# Recognition of an RTX toxin-activating lysine-acyltransferase by a minibinder

The target was a bacterial lysine-acyltransferase, an enzyme that activates RTX toxins by attaching fatty acyl chains. Its site comprised an N-terminal strand, available for backbone pairing, and the helices and loops on either side.

Target sequence: MPIGYASWAWLSAEAEKRYILDPNSLRYQDWQSGERLWFIDFIAPFSFRDTIKLRRLMGKIHGNSYLARSIRLRKNNKAEVFEHMGGSVDVNESRRMKEAFYQEIKTAFMEENS

Starting minibinder, 77 residues: EKPLERLPPDPDEDEEDAGVEFYVPVVTENGGPPPPETSEPGLAFLREIRRRYRARRRQARADGLPPNPHPNVILLA

Folding the sequences together gives this model.
């Protein structure tokens, strides 16, 4: 019996912006367009332990120092971005990467709304 | 034998999707006792996985890319 299912994409900044604005905009060629790791499917519905196992599997595939993001649509159609870290990610490096990501997203949404 | 291949056809499936082989790499790790494959939670999960996989394959066909297995997919068992 399978307990988890995952898929991931390596997005360019352009593909990432489109994906955050519209999760249905992702094209097949976008999956290998850049260096920004995103979990597109990440499902382990039976227990929190299975979620941890699936995250450990991501560490085996991508290395223990990965930083990845995923998106969840809220009831109001607003996208919510979640971050996932490998078990060996340095806390200070993780903070720097998060800040850089948030500045990119903030800039992209301000330009789109202006 | 792969569990997703044992599922009955979904009446909402496209005929082309139903004929596509399901090639997903599987990693076996001890994840604890899952529900039985025949239980409602078990079947719901298997159907959702199959639906998601086939949607990604359909998009590859619509974009004119080869229908080969999606390289960025894995199943934990």
């Amino acid at each position: 019996m399978p307990i988890g299912y995952a898929s991931w994409a390596w997005l360019s900044a352009e593909a990432e912006k489109r994906y955050i604005l519209d999760p249905n905009s992702l094209r097949y060629q976008d999956w290998q367009s850049g260096e920004r790791l995103w979990f597109i499917d990440f499902i382990a519905p039976f227990s929190f332990r299975d979620t941890i196992k699936l995250r450990r599997l991501m560490g085996k595939i991508h290395g223990n120092s990965y930083l990845a993001r995923s998106i969840r649509l809220r009831k109001n159609n607003k996208a919510e971005v979640f971050e996932h870290m490998g078990g060996s990610v340095d806390v200070n490096e993780s903070r720097r990467m998060k800040e850089a990501f948030y500045q990119e997203i903030k800039t992209a949404f301000m330009e789109e709304n202006s | 034998e792969k569990p997703l291949e044992r599922l009955p056809p979904d009446p909402d499936e496209d005929e082309e999707d139903a004929g596509v082989e399901f090639y997903v790499p599987v990693v076996t790790e001890n994840g604890g006792p899952p529900p039985p494959e025949t239980s409602e939670p078990g079947l719901a999960f298997l159907r959702e996985i199959r639906r998601r996989y086939r949607a990604r394959r359909r998009q590859a066909r619509a974009d004119g890319l080869p229908p080969n297995p999606h390289p960025n997919v894995i199943l934990l068992a």

All structures and effects described here were computed, and none was confirmed by experiment. Each candidate was made from and compared with the parent, the best design at that point.

## The paired strand and the target's N-terminus

The first candidate changed aspartate 17 to glutamate and leucine 76 to tyrosine; relative to the parent, predicted binding was essentially unchanged. Binder position 17 lay in a loop without lasting target contact. Position 76, on the binder's third strand, kept its backbone hydrogen bonds to target Ile3 and Gly4, and the ring lay against target Lys53, Leu54 and Leu57 as leucine had. Neither edit was retained.

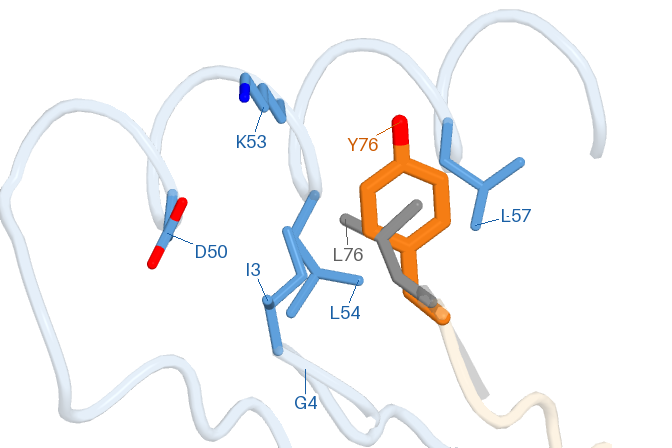
Leucine 76 to tyrosine, with the old side chain gray, the new one orange, and target Ile3, Gly4, Lys53, Leu54 and Leu57 blue. Throughout, dashed lines are the polar contacts of just the one model drawn; a bond that most other predictions lack is treated as absent in the text.

In silico, leucine 75 to tyrosine with alanine 77 to leucine lowered affinity. In the parent's third strand, Leu75 rested on target Pro2 and Tyr5, while Ala77 grazed the target's N-terminus. The candidate could not be placed reliably and was dropped; either larger side chain may have crowded the strand pairing.

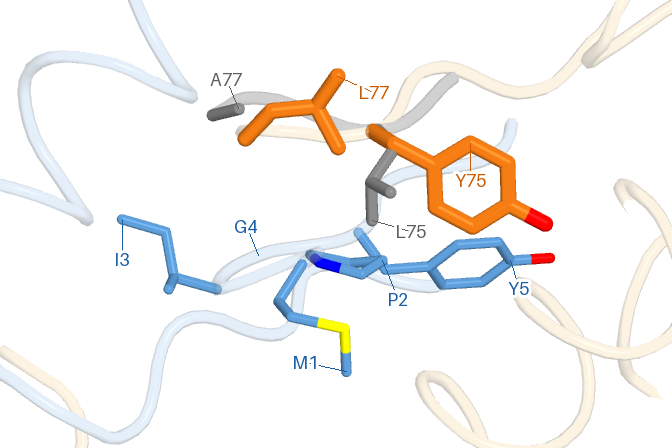
Leucine 75 to tyrosine and alanine 77 to leucine, beside target Met1 through Tyr5.

When glutamate 37 to valine was tried with leucine 76 to tyrosine, modelled binding rose sharply. Binder loop residue 37 moved from target Met1 to Pro2, a nonpolar ring suited to valine, while Tyr76 preserved the strand pairing. Binder Pro34 and Pro35 lost their packing, but binder Pro41 reached target Phe46 and binder Glu29 formed a salt bridge with target Lys53. The earlier neutral result with Tyr76 pointed toward valine as the cause, although valine was never tested alone. This candidate became the parent.

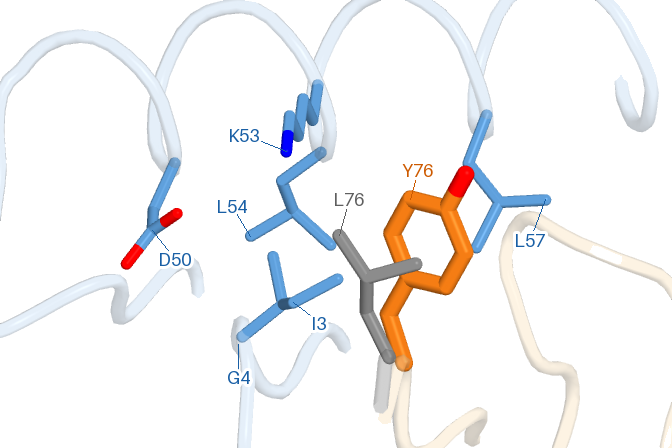
Leucine 76 to tyrosine, among target Ile3, Gly4, Asp50, Lys53, Leu54 and Leu57.

## The helix and its neighbours at target Tyr28 and Tyr5

The next candidate changed alanine 60 to glycine; predicted binding deteriorated severely. In the parent's helix, the alanine methyl group had rested on target Tyr28. Glycine removed that group and probably loosened the helix as well. No dependable complex emerged, and the parent stood.

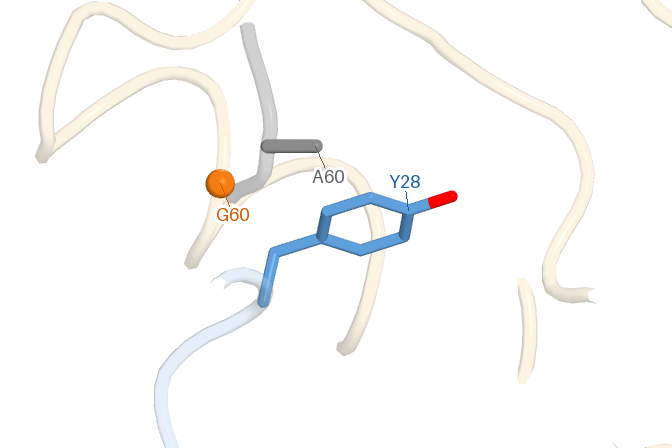
Alanine 60 to glycine, beside target Tyr28.

By computation, phenylalanine 45 to glutamine with leucine 75 to asparagine greatly lowered affinity. Phe45, on the binder's helix, had covered a largely nonpolar patch of target Pro2, Gly4, Tyr5, Ile43, Pro45 and Phe46, whose edge binder Leu75 brushed. Polar amides would be costly to bury there, but the candidate had no reliable placement and the two effects could not be separated. Both edits were discarded.

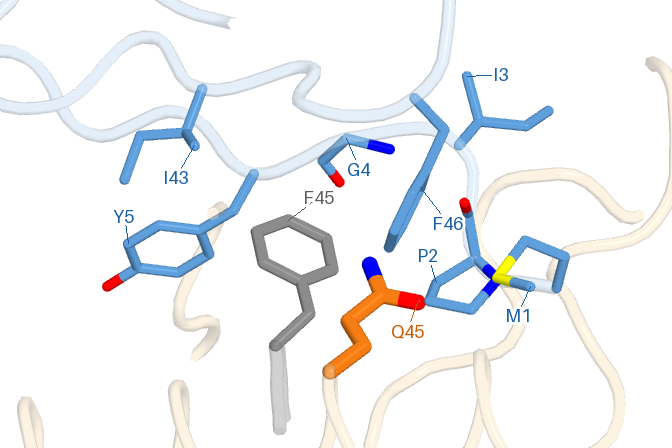
Phenylalanine 45 to glutamine, laid onto the parent's pose, near target Pro2, Tyr5, Ile43 and Phe46.

Histidine 70 to glycine was tried with tyrosine 76 to phenylalanine, and modelled binding dropped steeply. In the parent, loop residue His70 lay against target Tyr28 and Trp31, and Tyr76 against target Ile3, Lys53, Leu54 and Leu57. The new contacts were too uncertain to read. Losing a whole ring and freeing the loop seemed more disruptive than losing a hydroxyl, though neither edit was isolated. The parent was kept.

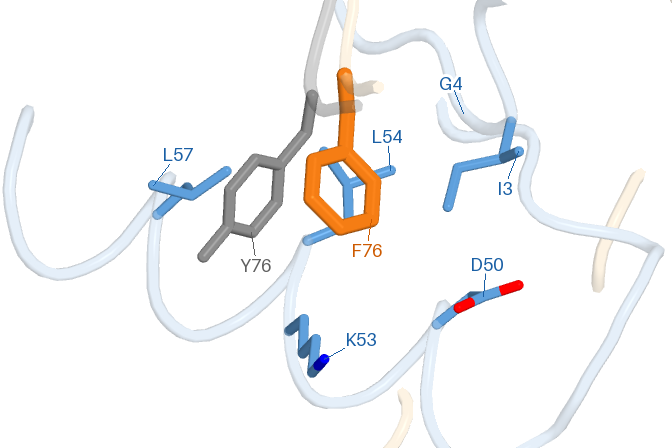
Tyrosine 76 to phenylalanine, with target Ile3, Lys53, Leu54 and Leu57.

With phenylalanine 45 to methionine alone, predicted binding was far weaker than the parent's, and the edit was rejected. No trustworthy arrangement replaced the ring's contacts across target Pro2, Tyr5, Ile43 and Phe46. Since methionine is also nonpolar, the patch appeared to need the breadth and rigidity of a ring as well as hydrophobicity.

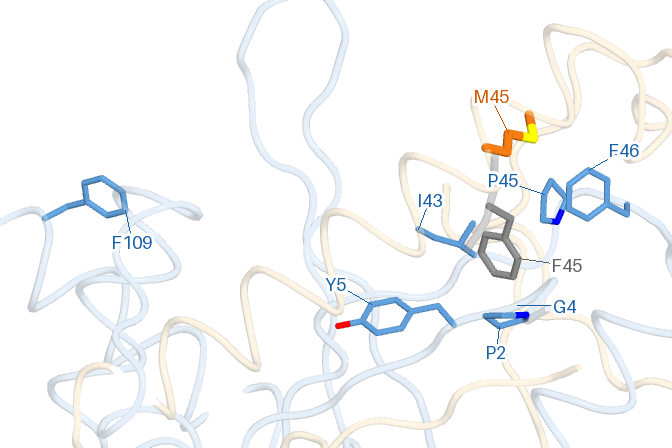
Phenylalanine 45 to methionine, with target Pro2, Tyr5, Ile43, Pro45 and Phe46.

In silico, aspartate 63 to glutamate with histidine 70 to asparagine left affinity about the same. On the binder's helix, Asp63 had only skimmed the target, whereas the longer glutamate lay against target Arg27 and Tyr28 and hydrogen-bonded to the backbone of target Tyr28 and Gln29. Binder Asn70, however, gave up most of histidine's contact with target Tyr28 and Trp31. A gain and a loss may have cancelled, and the candidate was set aside.

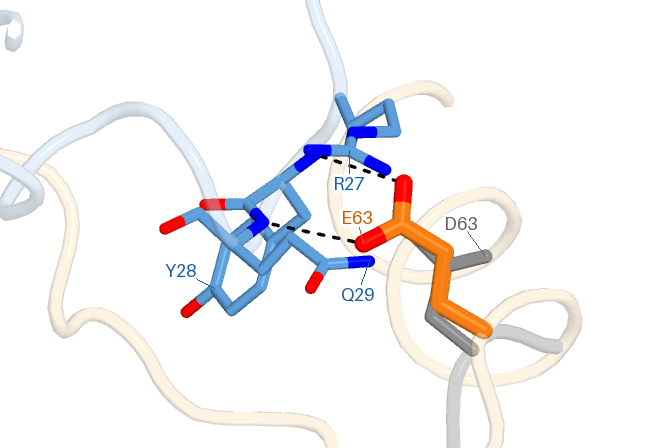
Aspartate 63 to glutamate, beside target Arg27, Tyr28 and Gln29.

Tyrosine 53 to leucine was tried next, and modelled binding rose. Tyrosine at this binder helix position had made no persistent target contact, and leucine only brushed target Tyr5. So light a contact hardly explained the gain; leucine's strong helical preference may have contributed. The edit was carried forward.

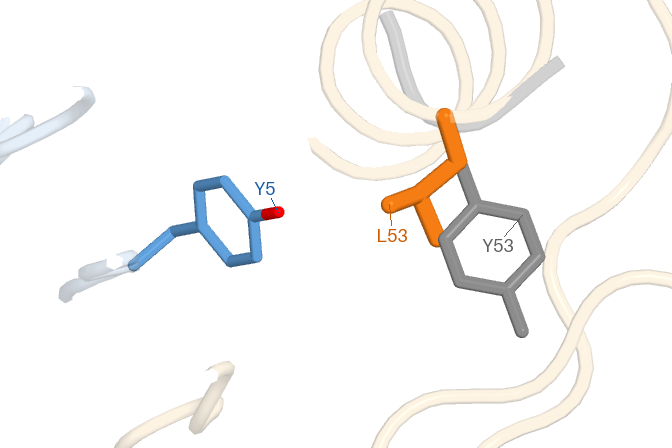
Tyrosine 53 to leucine, near target Tyr5.

Another candidate changed valine 24 to alanine; relative to the parent, predicted binding deteriorated greatly. Valine, on the binder's second strand, had pressed against target Tyr5, which alanine no longer reached. Elsewhere, binder Val37 slipped from target Pro2 to Met1, and binder Asn68 lost a backbone hydrogen bond to target Tyr28. The branched side chain apparently helped seat the whole binder, and it stayed.

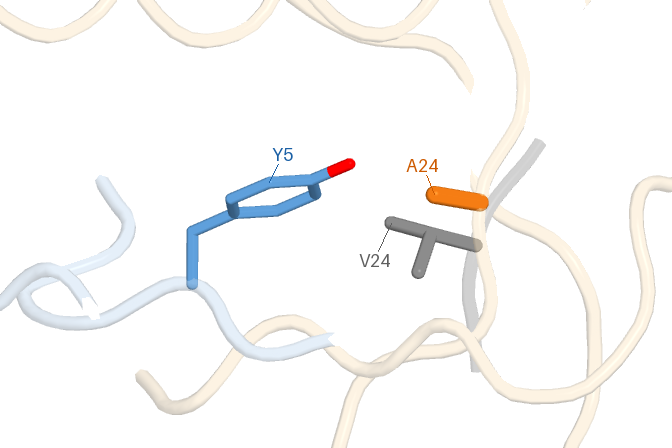
Valine 24 to alanine, near target Tyr5.

## The flanking loops, helix end and third strand

By computation, histidine 70 to isoleucine with asparagine 72 to glycine did not appreciably alter affinity. Isoleucine took over histidine's packing against target Tyr28 and Trp31. Glycine lost the hydrogen bonds that binder Asn72 had made to target Trp8, but neighbouring Pro71 in the binder loop gained a backbone hydrogen bond and packing there, perhaps in compensation. The parent remained.

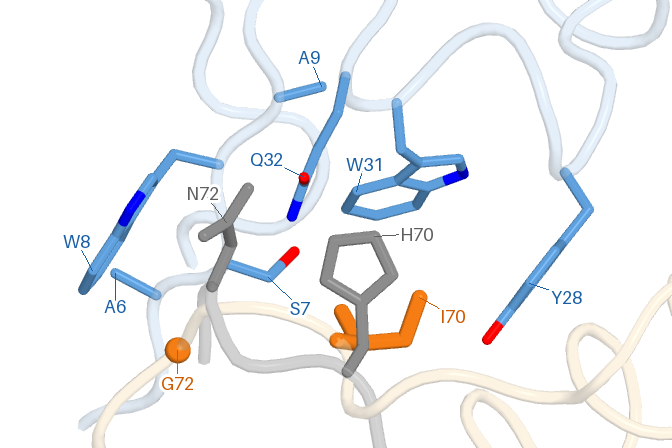
Histidine 70 to isoleucine and asparagine 72 to glycine, with target Trp8, Tyr28, Trp31 and Gln32.

When proline 35 to phenylalanine was tried with alanine 77 to asparagine, modelled binding dropped. Proline in the binder loop had lightly touched target Met1, and phenylalanine found no steady partner. Binder Asn77 tightened alanine's faint contact with target Met1, hydrogen-bonding to its backbone, but binder Val24 came away from target Tyr5. That loss, or a more flexible loop, may have outweighed the new bond. Neither edit was kept.

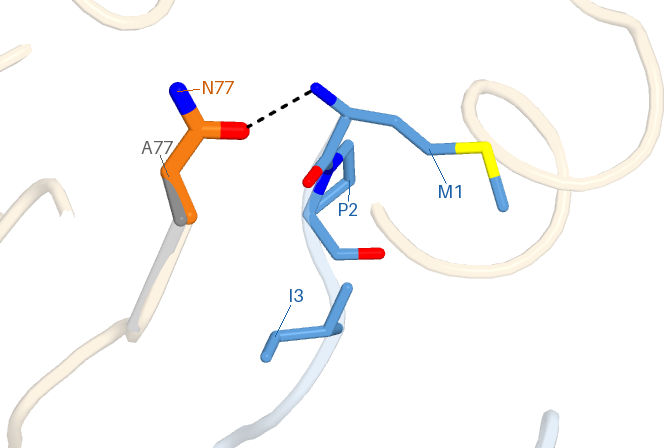
Alanine 77 to asparagine, beside target Met1, Pro2 and Ile3.

With aspartate 63 to glutamate and tyrosine 76 to leucine, predicted binding improved on the parent's. Binder Glu63 again reached the backbone of target Tyr28 and Gln29, and made a further hydrogen bond to Gln29. Its extra methylene plausibly brought the carboxylate within range of these donors. Binder Leu76 kept the strand pairing and added packing against target Leu54. Neither edit could take sole credit, and both passed into the new parent.

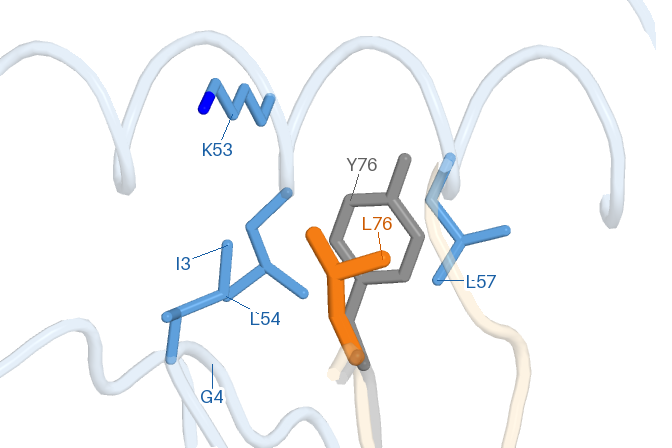
Tyrosine 76 to leucine, among target Ile3, Gly4, Lys53, Leu54 and Leu57.

In silico, alanine 60 to methionine with leucine 75 to glutamate lowered affinity drastically. The parent's Ala60 sat against target Tyr28 and its Leu75 against target Pro2. Methionine may have been too long for the first site, or a carboxylate too polar for the second. The candidate gave no credible bound structure to settle the matter and was discarded.

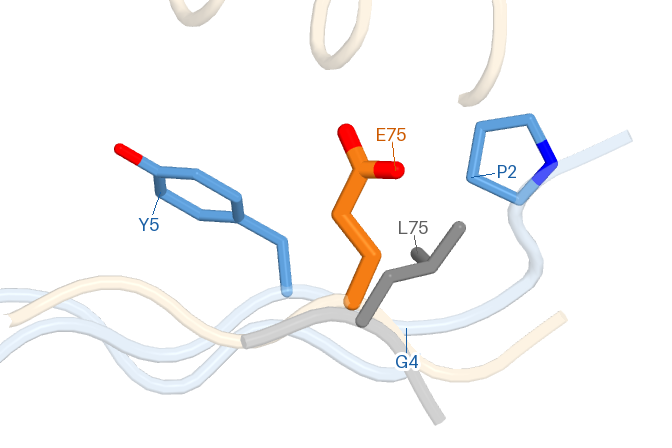
Leucine 75 to glutamate, near target Pro2, Gly4 and Tyr5.

Proline 66 to tryptophan was tried, and modelled binding held steady. Proline in this binder loop had only grazed target Tyr28, and the indole made no lasting target contact, so its bulk apparently added nothing. The edit was not adopted.

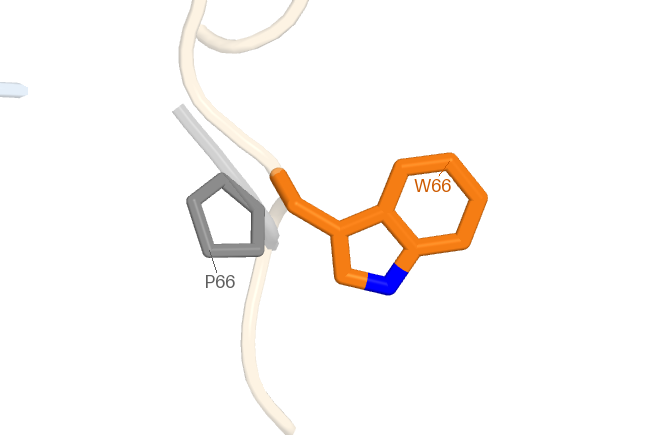
Proline 66 to tryptophan, with no target residue close enough to be drawn.

A further candidate changed proline 67 to aspartate and asparagine 72 to alanine; relative to the parent, predicted binding deteriorated. Binder loop position 67 remained at the fringe of target Tyr28. Binder Ala72 settled against target Tyr5 and Ser7, without asparagine's hydrogen bonds to target Trp8 and Gln32. In contrast to the Gly72 candidate, no replacement bond to Trp8 appeared, which may explain the difference, although removing proline could also have mattered. The parent was retained.

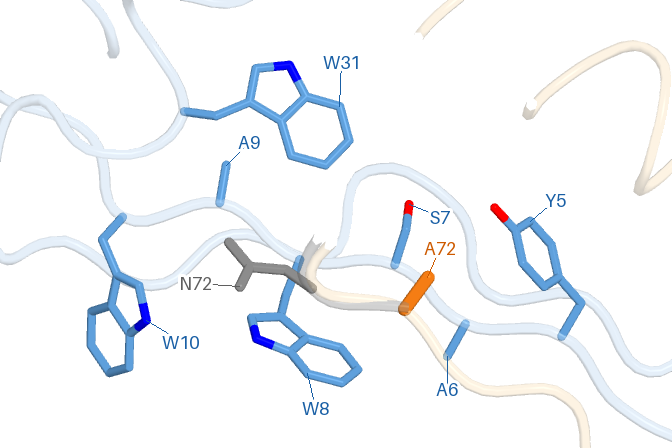
Asparagine 72 to alanine, with target Tyr5, Ser7, Trp8 and Trp31.

## The interface as a whole

The best design came from the thirteenth candidate and was predicted to bind far better than the start. Its net edits were glutamate 37 to valine, tyrosine 53 to leucine and aspartate 63 to glutamate, position 76 having returned to leucine.

Final sequence: EKPLERLPPDPDEDEEDAGVEFYVPVVTENGGPPPPVTSEPGLAFLREIRRRLRARRRQARAEGLPPNPHPNVILLA

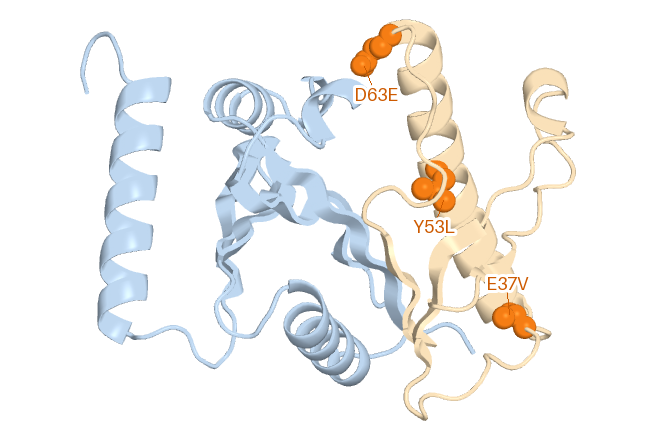
The whole final complex, with the target pale blue, the binder pale orange and the side chains that differ from the start as orange spheres.

The predictions favored a binder whose Ile74 and Leu76 paired with the target's N-terminal strand and laid nonpolar side chains against the helix bearing target Leu57; tyrosine was also accommodated at 76. Around target Pro2 and Tyr5, they favored an aromatic ring at binder position 45 and aliphatic side chains at 24, 37, 53 and 75. Near target Tyr28, the preferred binder had a small alanine at 60, a longer-reaching glutamate at 63 and a substantial side chain at 70. Hydrogen bonding to target Trp8, through binder Asn72 or the adjacent backbone, also appeared worth preserving.

The clearest edits to avoid were those that removed the binder's ring at 45, shortened Val24 or put glycine at 60. Candidates with tyrosine, asparagine or glutamate at 75, larger residues at 77, or glycine at 70 were also predicted to bind less well, although each carried a second edit.